The target was UPF0102 protein CKL_1410 from Clostridium kluyveri: MHSFNKDIGSLGEDIAKNYLNQIGYTVLERNFRCKVGEIDIIGKDGDYICFIEVKSRYGKLYGNPCESVNYPKRLKIYKAANIYMLRKKLFKFNFRFDVIEIIFNTYNDVPSIKLIKDAFQI

The starting binder was a nanobody, numbered sequentially along its chain: QVQLVESGGGLVQAGGTLKLSCAASGSISSILYLAWYRQAPGKQRELVASILVGTYTKYADSVKGRFTISKDNAENTLYLRMNSLKPEDTAVYYCKAARFTPNGELEYWGQGTQVTVSS

The two are predicted to dock like this:
Amino acid sequence: MHSFNKDIGSLGEDIAKNYLNQIGYTVLERNFRCKVGEIDIIGKDGDYICFIEVKSRYGKLYGNPCESVNYPKRLKIYKAANIYMLRKKLFKFNFRFDVIEIIFNTYNDVPSIKLIKDAFQI
Amino acid sequence: QVQLVESGGGLVQAGGTLKLSCAASGSISSILYLAWYRQAPGKQRELVASILVGTYTKYADSVKGRFTISKDNAENTLYLRMNSLKPEDTAVYYCKAARFTPNGELEYWGQGTQVTVSS
Repeated sequence: MHSFNKDIGSLGEDIAKNYLNQIGYTVLERNFRCKVGEIDIIGKDGDYICFIEVKSRYGKLYGNPCESVNYPKRLKIYKAANIYMLRKKLFKFNFRFDVIEIIFNTYNDVPSIKLIKDAFQI
Repeated sequence: QVQLVESGGGLVQAGGTLKLSCAASGSISSILYLAWYRQAPGKQRELVASILVGTYTKYADSVKGRFTISKDNAENTLYLRMNSLKPEDTAVYYCKAARFTPNGELEYWGQGTQVTVSS
């Protein structure tokens, strides 16, 4: 059995950061936490401040390839995003919620990456 | 554009040690995936070891505990240290690099270096 020396959640976040930088995002912060919620990655894509949810899974878990972020989770992300925008005084930027899915599989050593810009709204 | 050149192969007796090098023409610090593959005569190319995002390593079962993959960002070089070599490790060893673009995965291969393990 071949396995990585770290859990797939942490690996997925590292992959997501690397990919986002390569495609032109500026990664501003990771693992932002406040009393009302948390955000995996905060980045900038042009004029947008992007609040990015990272979803990691093994490919052998073929169900819904990209599960939607449920409403309670979306609300927590939205509240945390507002706190971040206020603390950083980012009023002049639009904001957006993105989802990035990292799929590990047994047939390819390189995981599949799927970025969904503007994946949900409140 | 990444060019990869392997070196360090050769003839070694069983139980011996070799260290393979793969020199890259560009920076490897941002490369998502770096790996060593091998191909024995009449067999398919197989994964030996890989590094994902610079920290996460994976090994084929046949080499686990004997081989060590590593990289040196300052030297732009990927390494494979091979201990306790066996005749079944005889193969051409290839270096691979891969990174993602919005249009998919870009992969780069070296030309290979021969490793021969005699009994």

All structures and binding outcomes here were computed predictions, and none was measured in an experiment.

## Design 1: Tyr56Ser

Binder Tyr56, in CDR2, lay against target Phe4, Lys6, Leu11 and Asp14, hydrogen bonding to both charged residues. With Tyr56Ser, predicted binding was weaker than at the start, and the change was dropped. No reliable pose emerged; serine kept a hydroxyl but probably lacked the ring's reach and packing surface.

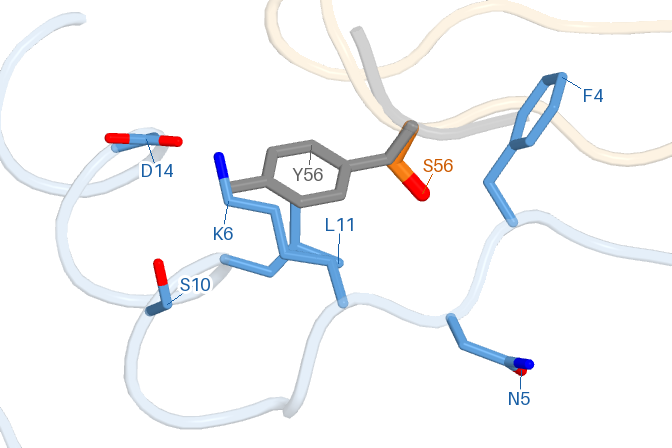
Tyr56Ser (old side chain gray, new orange) with target Phe4, Lys6, Leu11 and Asp14 (blue). Each close-up shows one of several predicted models, with close polar atoms joined by dashes; a bond that most other predictions lack is treated as absent in the text.

## Design 2: Phe100Tyr + Thr101Phe + Pro102Ile

In the binder's CDR3, Phe100 touched target Tyr19, Val110 and Ile113, Thr101 grazed Tyr19, and Pro102 rested on Ile23. Predicted binding was far stronger, making this the best design so far.

Tyr100 kept the ring against target Tyr19 and Ile113 and added a hydrogen bond to the Pro111 backbone. The Phe101 backbone bonded to target Tyr19, and Ile102 still met Ile23. Elsewhere, binder Ser50 gained a hydrogen bond to target Asp109. The added bonds plausibly helped, but no single change could be credited.

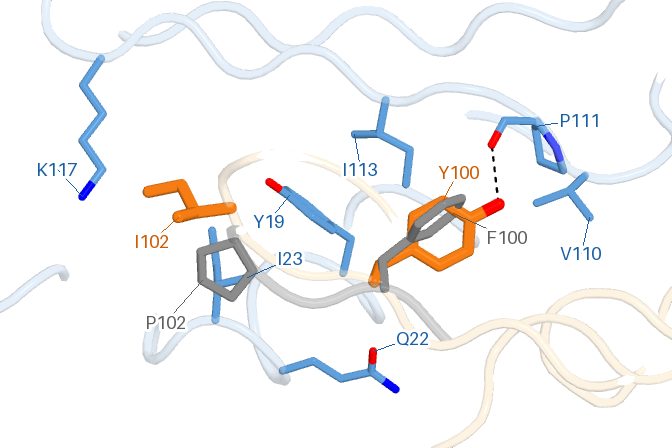
Phe100Tyr + Pro102Ile with target Tyr19, Ile23, Pro111 and Ile113.

## Design 3: Tyr56Val + Lys58Trp + Glu107Tyr

Binder Tyr56 covered target Phe4, Lys6, Leu11 and Asp14. Nearby, Lys58 touched target His2 and Phe4 and formed a salt bridge with Asp109, while CDR3 Glu107 skimmed Asn108 and Val110. Predicted affinity was much lower than for Design 2.

Val56 reached only target Leu11, Trp58 met Asn108 and Tyr107 met Val110. These contacts probably could not replace the lost tyrosine interactions and salt bridge.

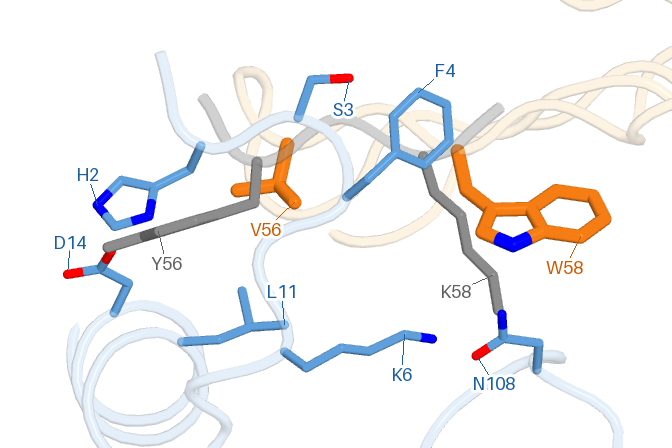
Tyr56Val + Lys58Trp with target Phe4, Leu11, Asp14 and Asn108.

## Design 4: Tyr33Trp + Ser50Tyr + Tyr56Leu

Binder Tyr33 (CDR1) and Ser50 (CDR2) both hydrogen bonded to target Asp109, as Tyr56 did to Asp14. Replacing all three was predicted to be strongly deleterious, and the binder could not be placed with confidence. Larger rings may have crowded target Asp109, and leucine offered no hydroxyl to Asp14.

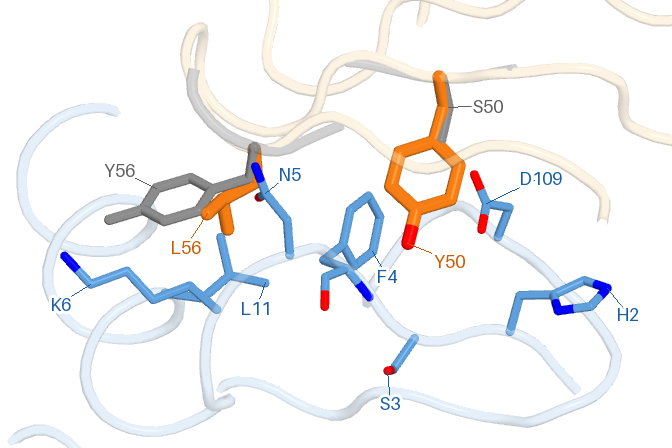
Tyr56Leu + Ser50Tyr, laid onto the earlier design's pose, with target Phe4, Lys6, Leu11 and Asp109.

## Design 5: Leu32Thr + Leu52Tyr + Glu107His

Binder Leu32 (CDR1) contacted target Asn18, Tyr19 and Gln22, Leu52 (CDR2) contacted Leu11, Ile15 and Pro111, and Glu107 brushed Asn108 and Val110. Predicted binding was essentially unchanged, so Design 2 was retained.

Thr32 hydrogen bonded to target Gln22, Tyr52 bonded to Asp109, and His107 touched Val110. However, binder Phe101 lost its bond to target Tyr19, so gains and losses may have cancelled.

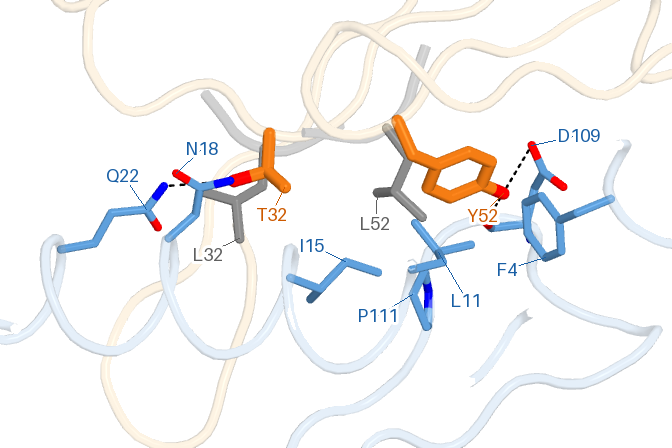
Leu52Tyr + Leu32Thr with target Leu11, Ile15, Gln22 and Asp109.

## Design 6: Gly54Asn

Gly54, in the binder's CDR2, had no lasting contact with the target. Gly54Asn made predicted binding far weaker and left the pose uncertain. The contacts did not explain this result.

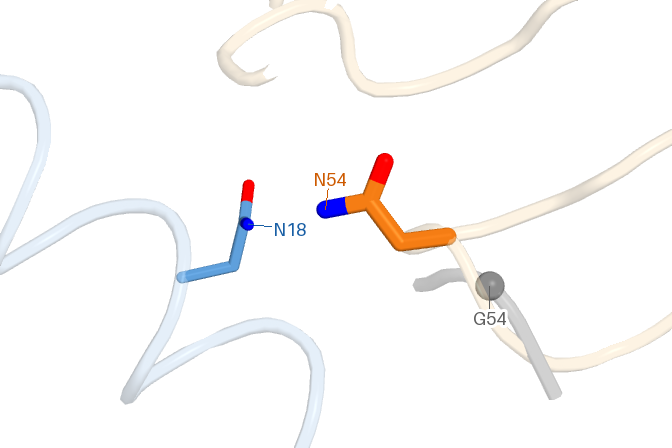
Gly54Asn with target Asn18.

## Design 7: Val53Asn + Thr57Leu + Ile102Val

In CDR2, binder Val53 sat on the target helix at Asp14, Ile15 and Asn18, and Thr57 grazed Ser3 and Phe4. CDR3 Ile102 touched target Ile23. Relative to Design 2, predicted binding was reduced.

Asn53 hydrogen bonded to target Asn18 and the Asp14 backbone, but the pose shifted. Binder Leu57 made no steady contact, and Val102 met target Tyr19 instead of Ile23. The rearranged packing may have cost more than the new bonds returned.

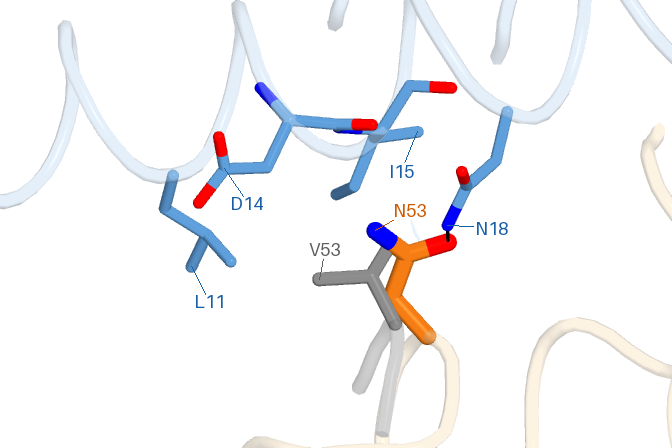
Val53Asn with target Asp14, Ile15 and Asn18.

## Design 8: Val53Pro + Thr55Asp + Glu105Ser

Binder Val53 lay on the same target helix, Thr55 had no regular partner, and CDR3 Glu105 just reached target Val110. The combination was predicted to be very harmful, with no dependable pose. Proline restricts the backbone and may have distorted CDR2, while Asp55 may have been repelled by target Asp14.

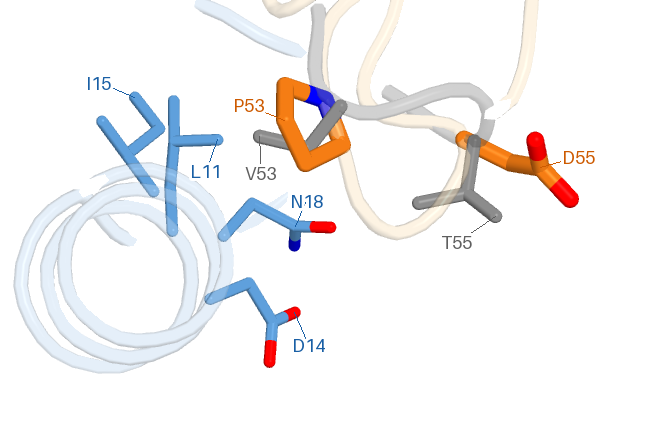
Val53Pro + Thr55Asp with target Leu11, Asp14, Ile15 and Asn18.

## Design 9: Ile31Phe

Ile31, in the binder's CDR1, made only glancing contact with target Gln22. Predicted affinity was far lower with Ile31Phe, and no trustworthy pose was found. So faint a contact hardly explained the loss; perhaps the ring disturbed the loop's own packing.

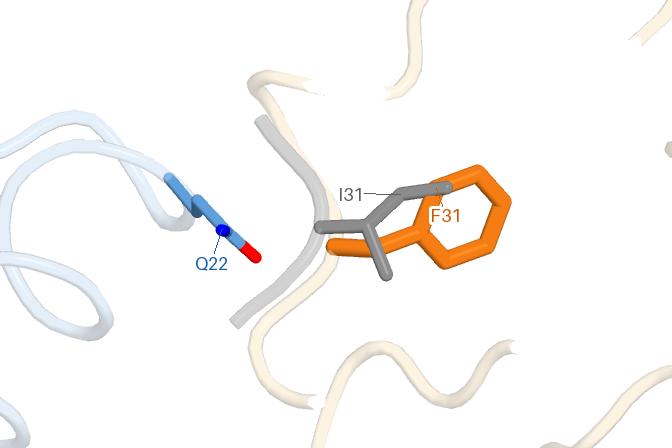
Ile31Phe with target Gln22.

## Design 10: Ala98Val

Binder Ala98, in CDR3, rested against target Val110. Ala98Val improved predicted binding over Design 2, and this became the best design so far. Val98 kept the same partner, and its two extra carbons probably filled that hydrophobic contact more snugly.

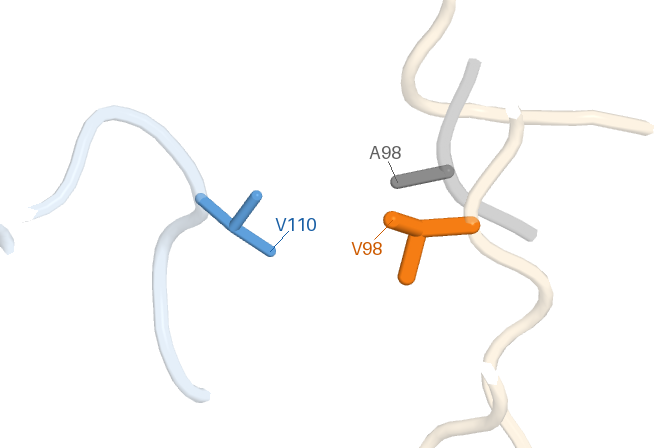
Ala98Val with target Val110.

## Design 11: Tyr56Lys

In Design 10, binder Tyr56 touched target Leu11 and hydrogen bonded to Lys6 and Asp14. Tyr56Lys was predicted to be deleterious. Although lysine could in principle have paired with target Asp14, it formed no persistent contact. As with serine, the missing ring was a likely cause.

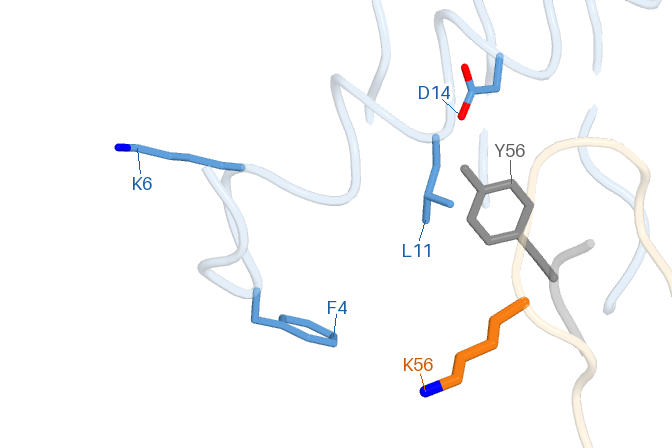
Tyr56Lys with target Phe4, Lys6, Leu11 and Asp14.

## Design 12: Gly54Asn

Binder Gly54, still without a steady target contact, was changed to asparagine again, now alongside Val98. This time the change was predicted to be neutral, and it was not kept. Asn54 only brushed target Asn18. The contacts did not account for the contrast with Design 6, which could have reflected the sequence background or uncertainty in the predictions.

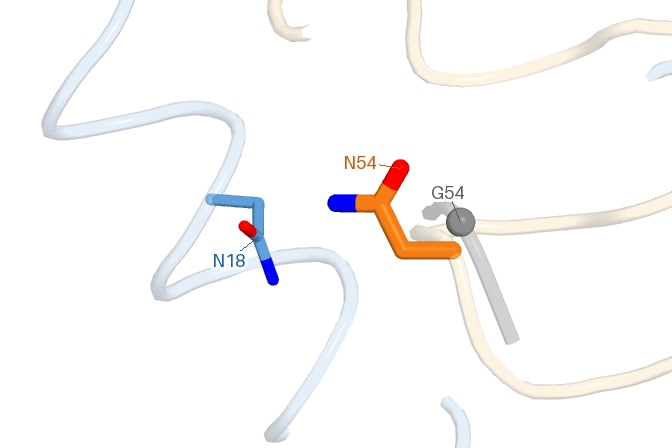
Gly54Asn with target Asn18.

## Design 13: Tyr33Val + Val53Asn + Lys58Leu

Binder Tyr33 and Lys58 held target Asp109 by a hydrogen bond and a salt bridge, while Val53 touched Ile15 and Asn18. Predicted affinity stayed about level, and Design 10 remained the best design so far.

Val33 still touched target Asp109, Asn53 bonded to Asn18 and the Asp14 backbone, and Leu58 met Phe4. The binder's framework Tyr37 gained a hydrogen bond to target Asp109, which may have compensated for the lost polar contacts.

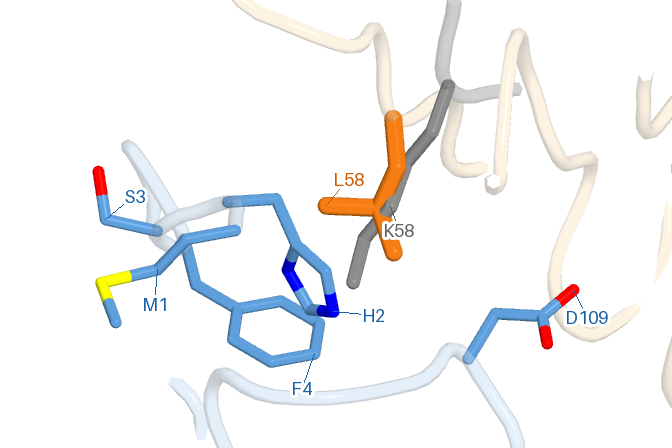
Lys58Leu with target Ser3, Phe4 and Asp109.

## Design 14: Glu105Ser

Binder Glu105 had no consistent target partner in Design 10. Glu105Ser was predicted to be harmless but was not carried forward. Serine also stayed clear of the target, suggesting that this position contributed little.

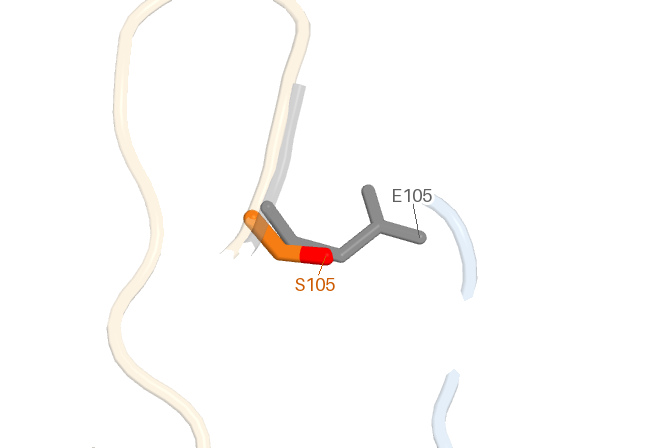
Glu105Ser, with no target residue close enough to draw.

## Design 15: Thr55Asp + Tyr100Phe + Asn103Ser

Binder Thr55 lacked a steady contact, whereas CDR3 Tyr100 and Asn103 hydrogen bonded to the target backbone at Pro111 and Leu115, respectively. Predicted binding was much weaker than for Design 10.

Phe100 retained ring packing, but both of those bonds disappeared. Asp55 gained a salt bridge to target Lys6 and a backbone bond to Asn5, yet sat near the like charge of Asp14. Lost bonds, repulsion or both could have been responsible.

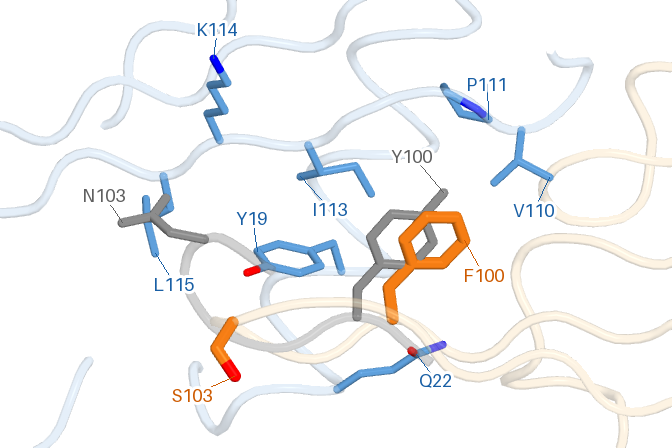
Tyr100Phe + Asn103Ser with target Tyr19, Pro111, Ile113 and Leu115.

## Design 16: Leu106Ile

Leu106, in the binder's CDR3, made no sustained contact with the target. Leu106Ile left predicted binding about unchanged and was not kept. Isoleucine found no partner either, so the swap probably altered little at the interface.

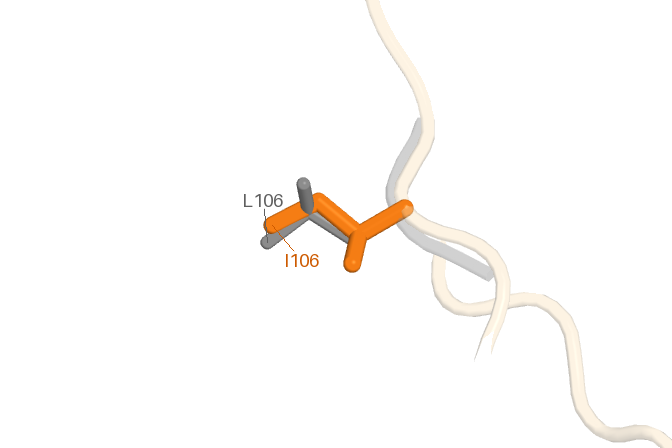
Leu106Ile, with no target residue near enough to show.

## What the predictions favored

Design 10 was the best overall, carrying Ala98Val + Phe100Tyr + Thr101Phe + Pro102Ile: QVQLVESGGGLVQAGGTLKLSCAASGSISSILYLAWYRQAPGKQRELVASILVGTYTKYADSVKGRFTISKDNAENTLYLRMNSLKPEDTAVYYCKAVRYFINGELEYWGQGTQVTVSS

Its predicted binding was far stronger than the starting binder's, with moderate confidence in the modelled interface.

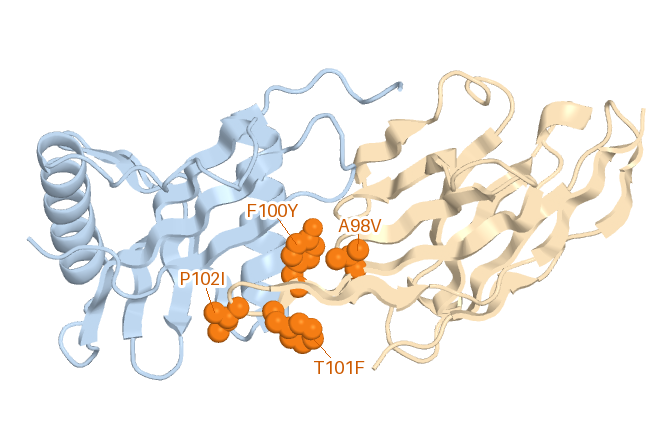
The final complex, with the target pale blue, the binder pale orange and the changed side chains as orange spheres.

The predictions favored hydrophobic packing combined with well-placed hydrogen bonds. In the binder's CDR3, this meant valine at 98 against target Val110, tyrosine at 100 against Tyr19 and Ile113 and bonded to the Pro111 backbone, isoleucine at 102 on Ile23, and asparagine at 103 bonded to the Leu115 backbone. Of these, only Val98 was tested alone.

In CDR2, they favored tyrosine at 56, which could both cover target Leu11 and bond to Lys6 and Asp14. Target Asp109 appeared to want polar partners, supplied by binder Tyr33, Ser50 and Lys58, although another arrangement was tolerated. Binder positions 105 and 106 accepted the changes tried.

The predictions argued against replacing binder Tyr56 or putting phenylalanine at 31. Less certainly, because the changes came in groups, they disfavored larger rings at 33 and 50, proline at 53, aspartate at 55, and removing CDR3's hydrogen bonds to the target backbone.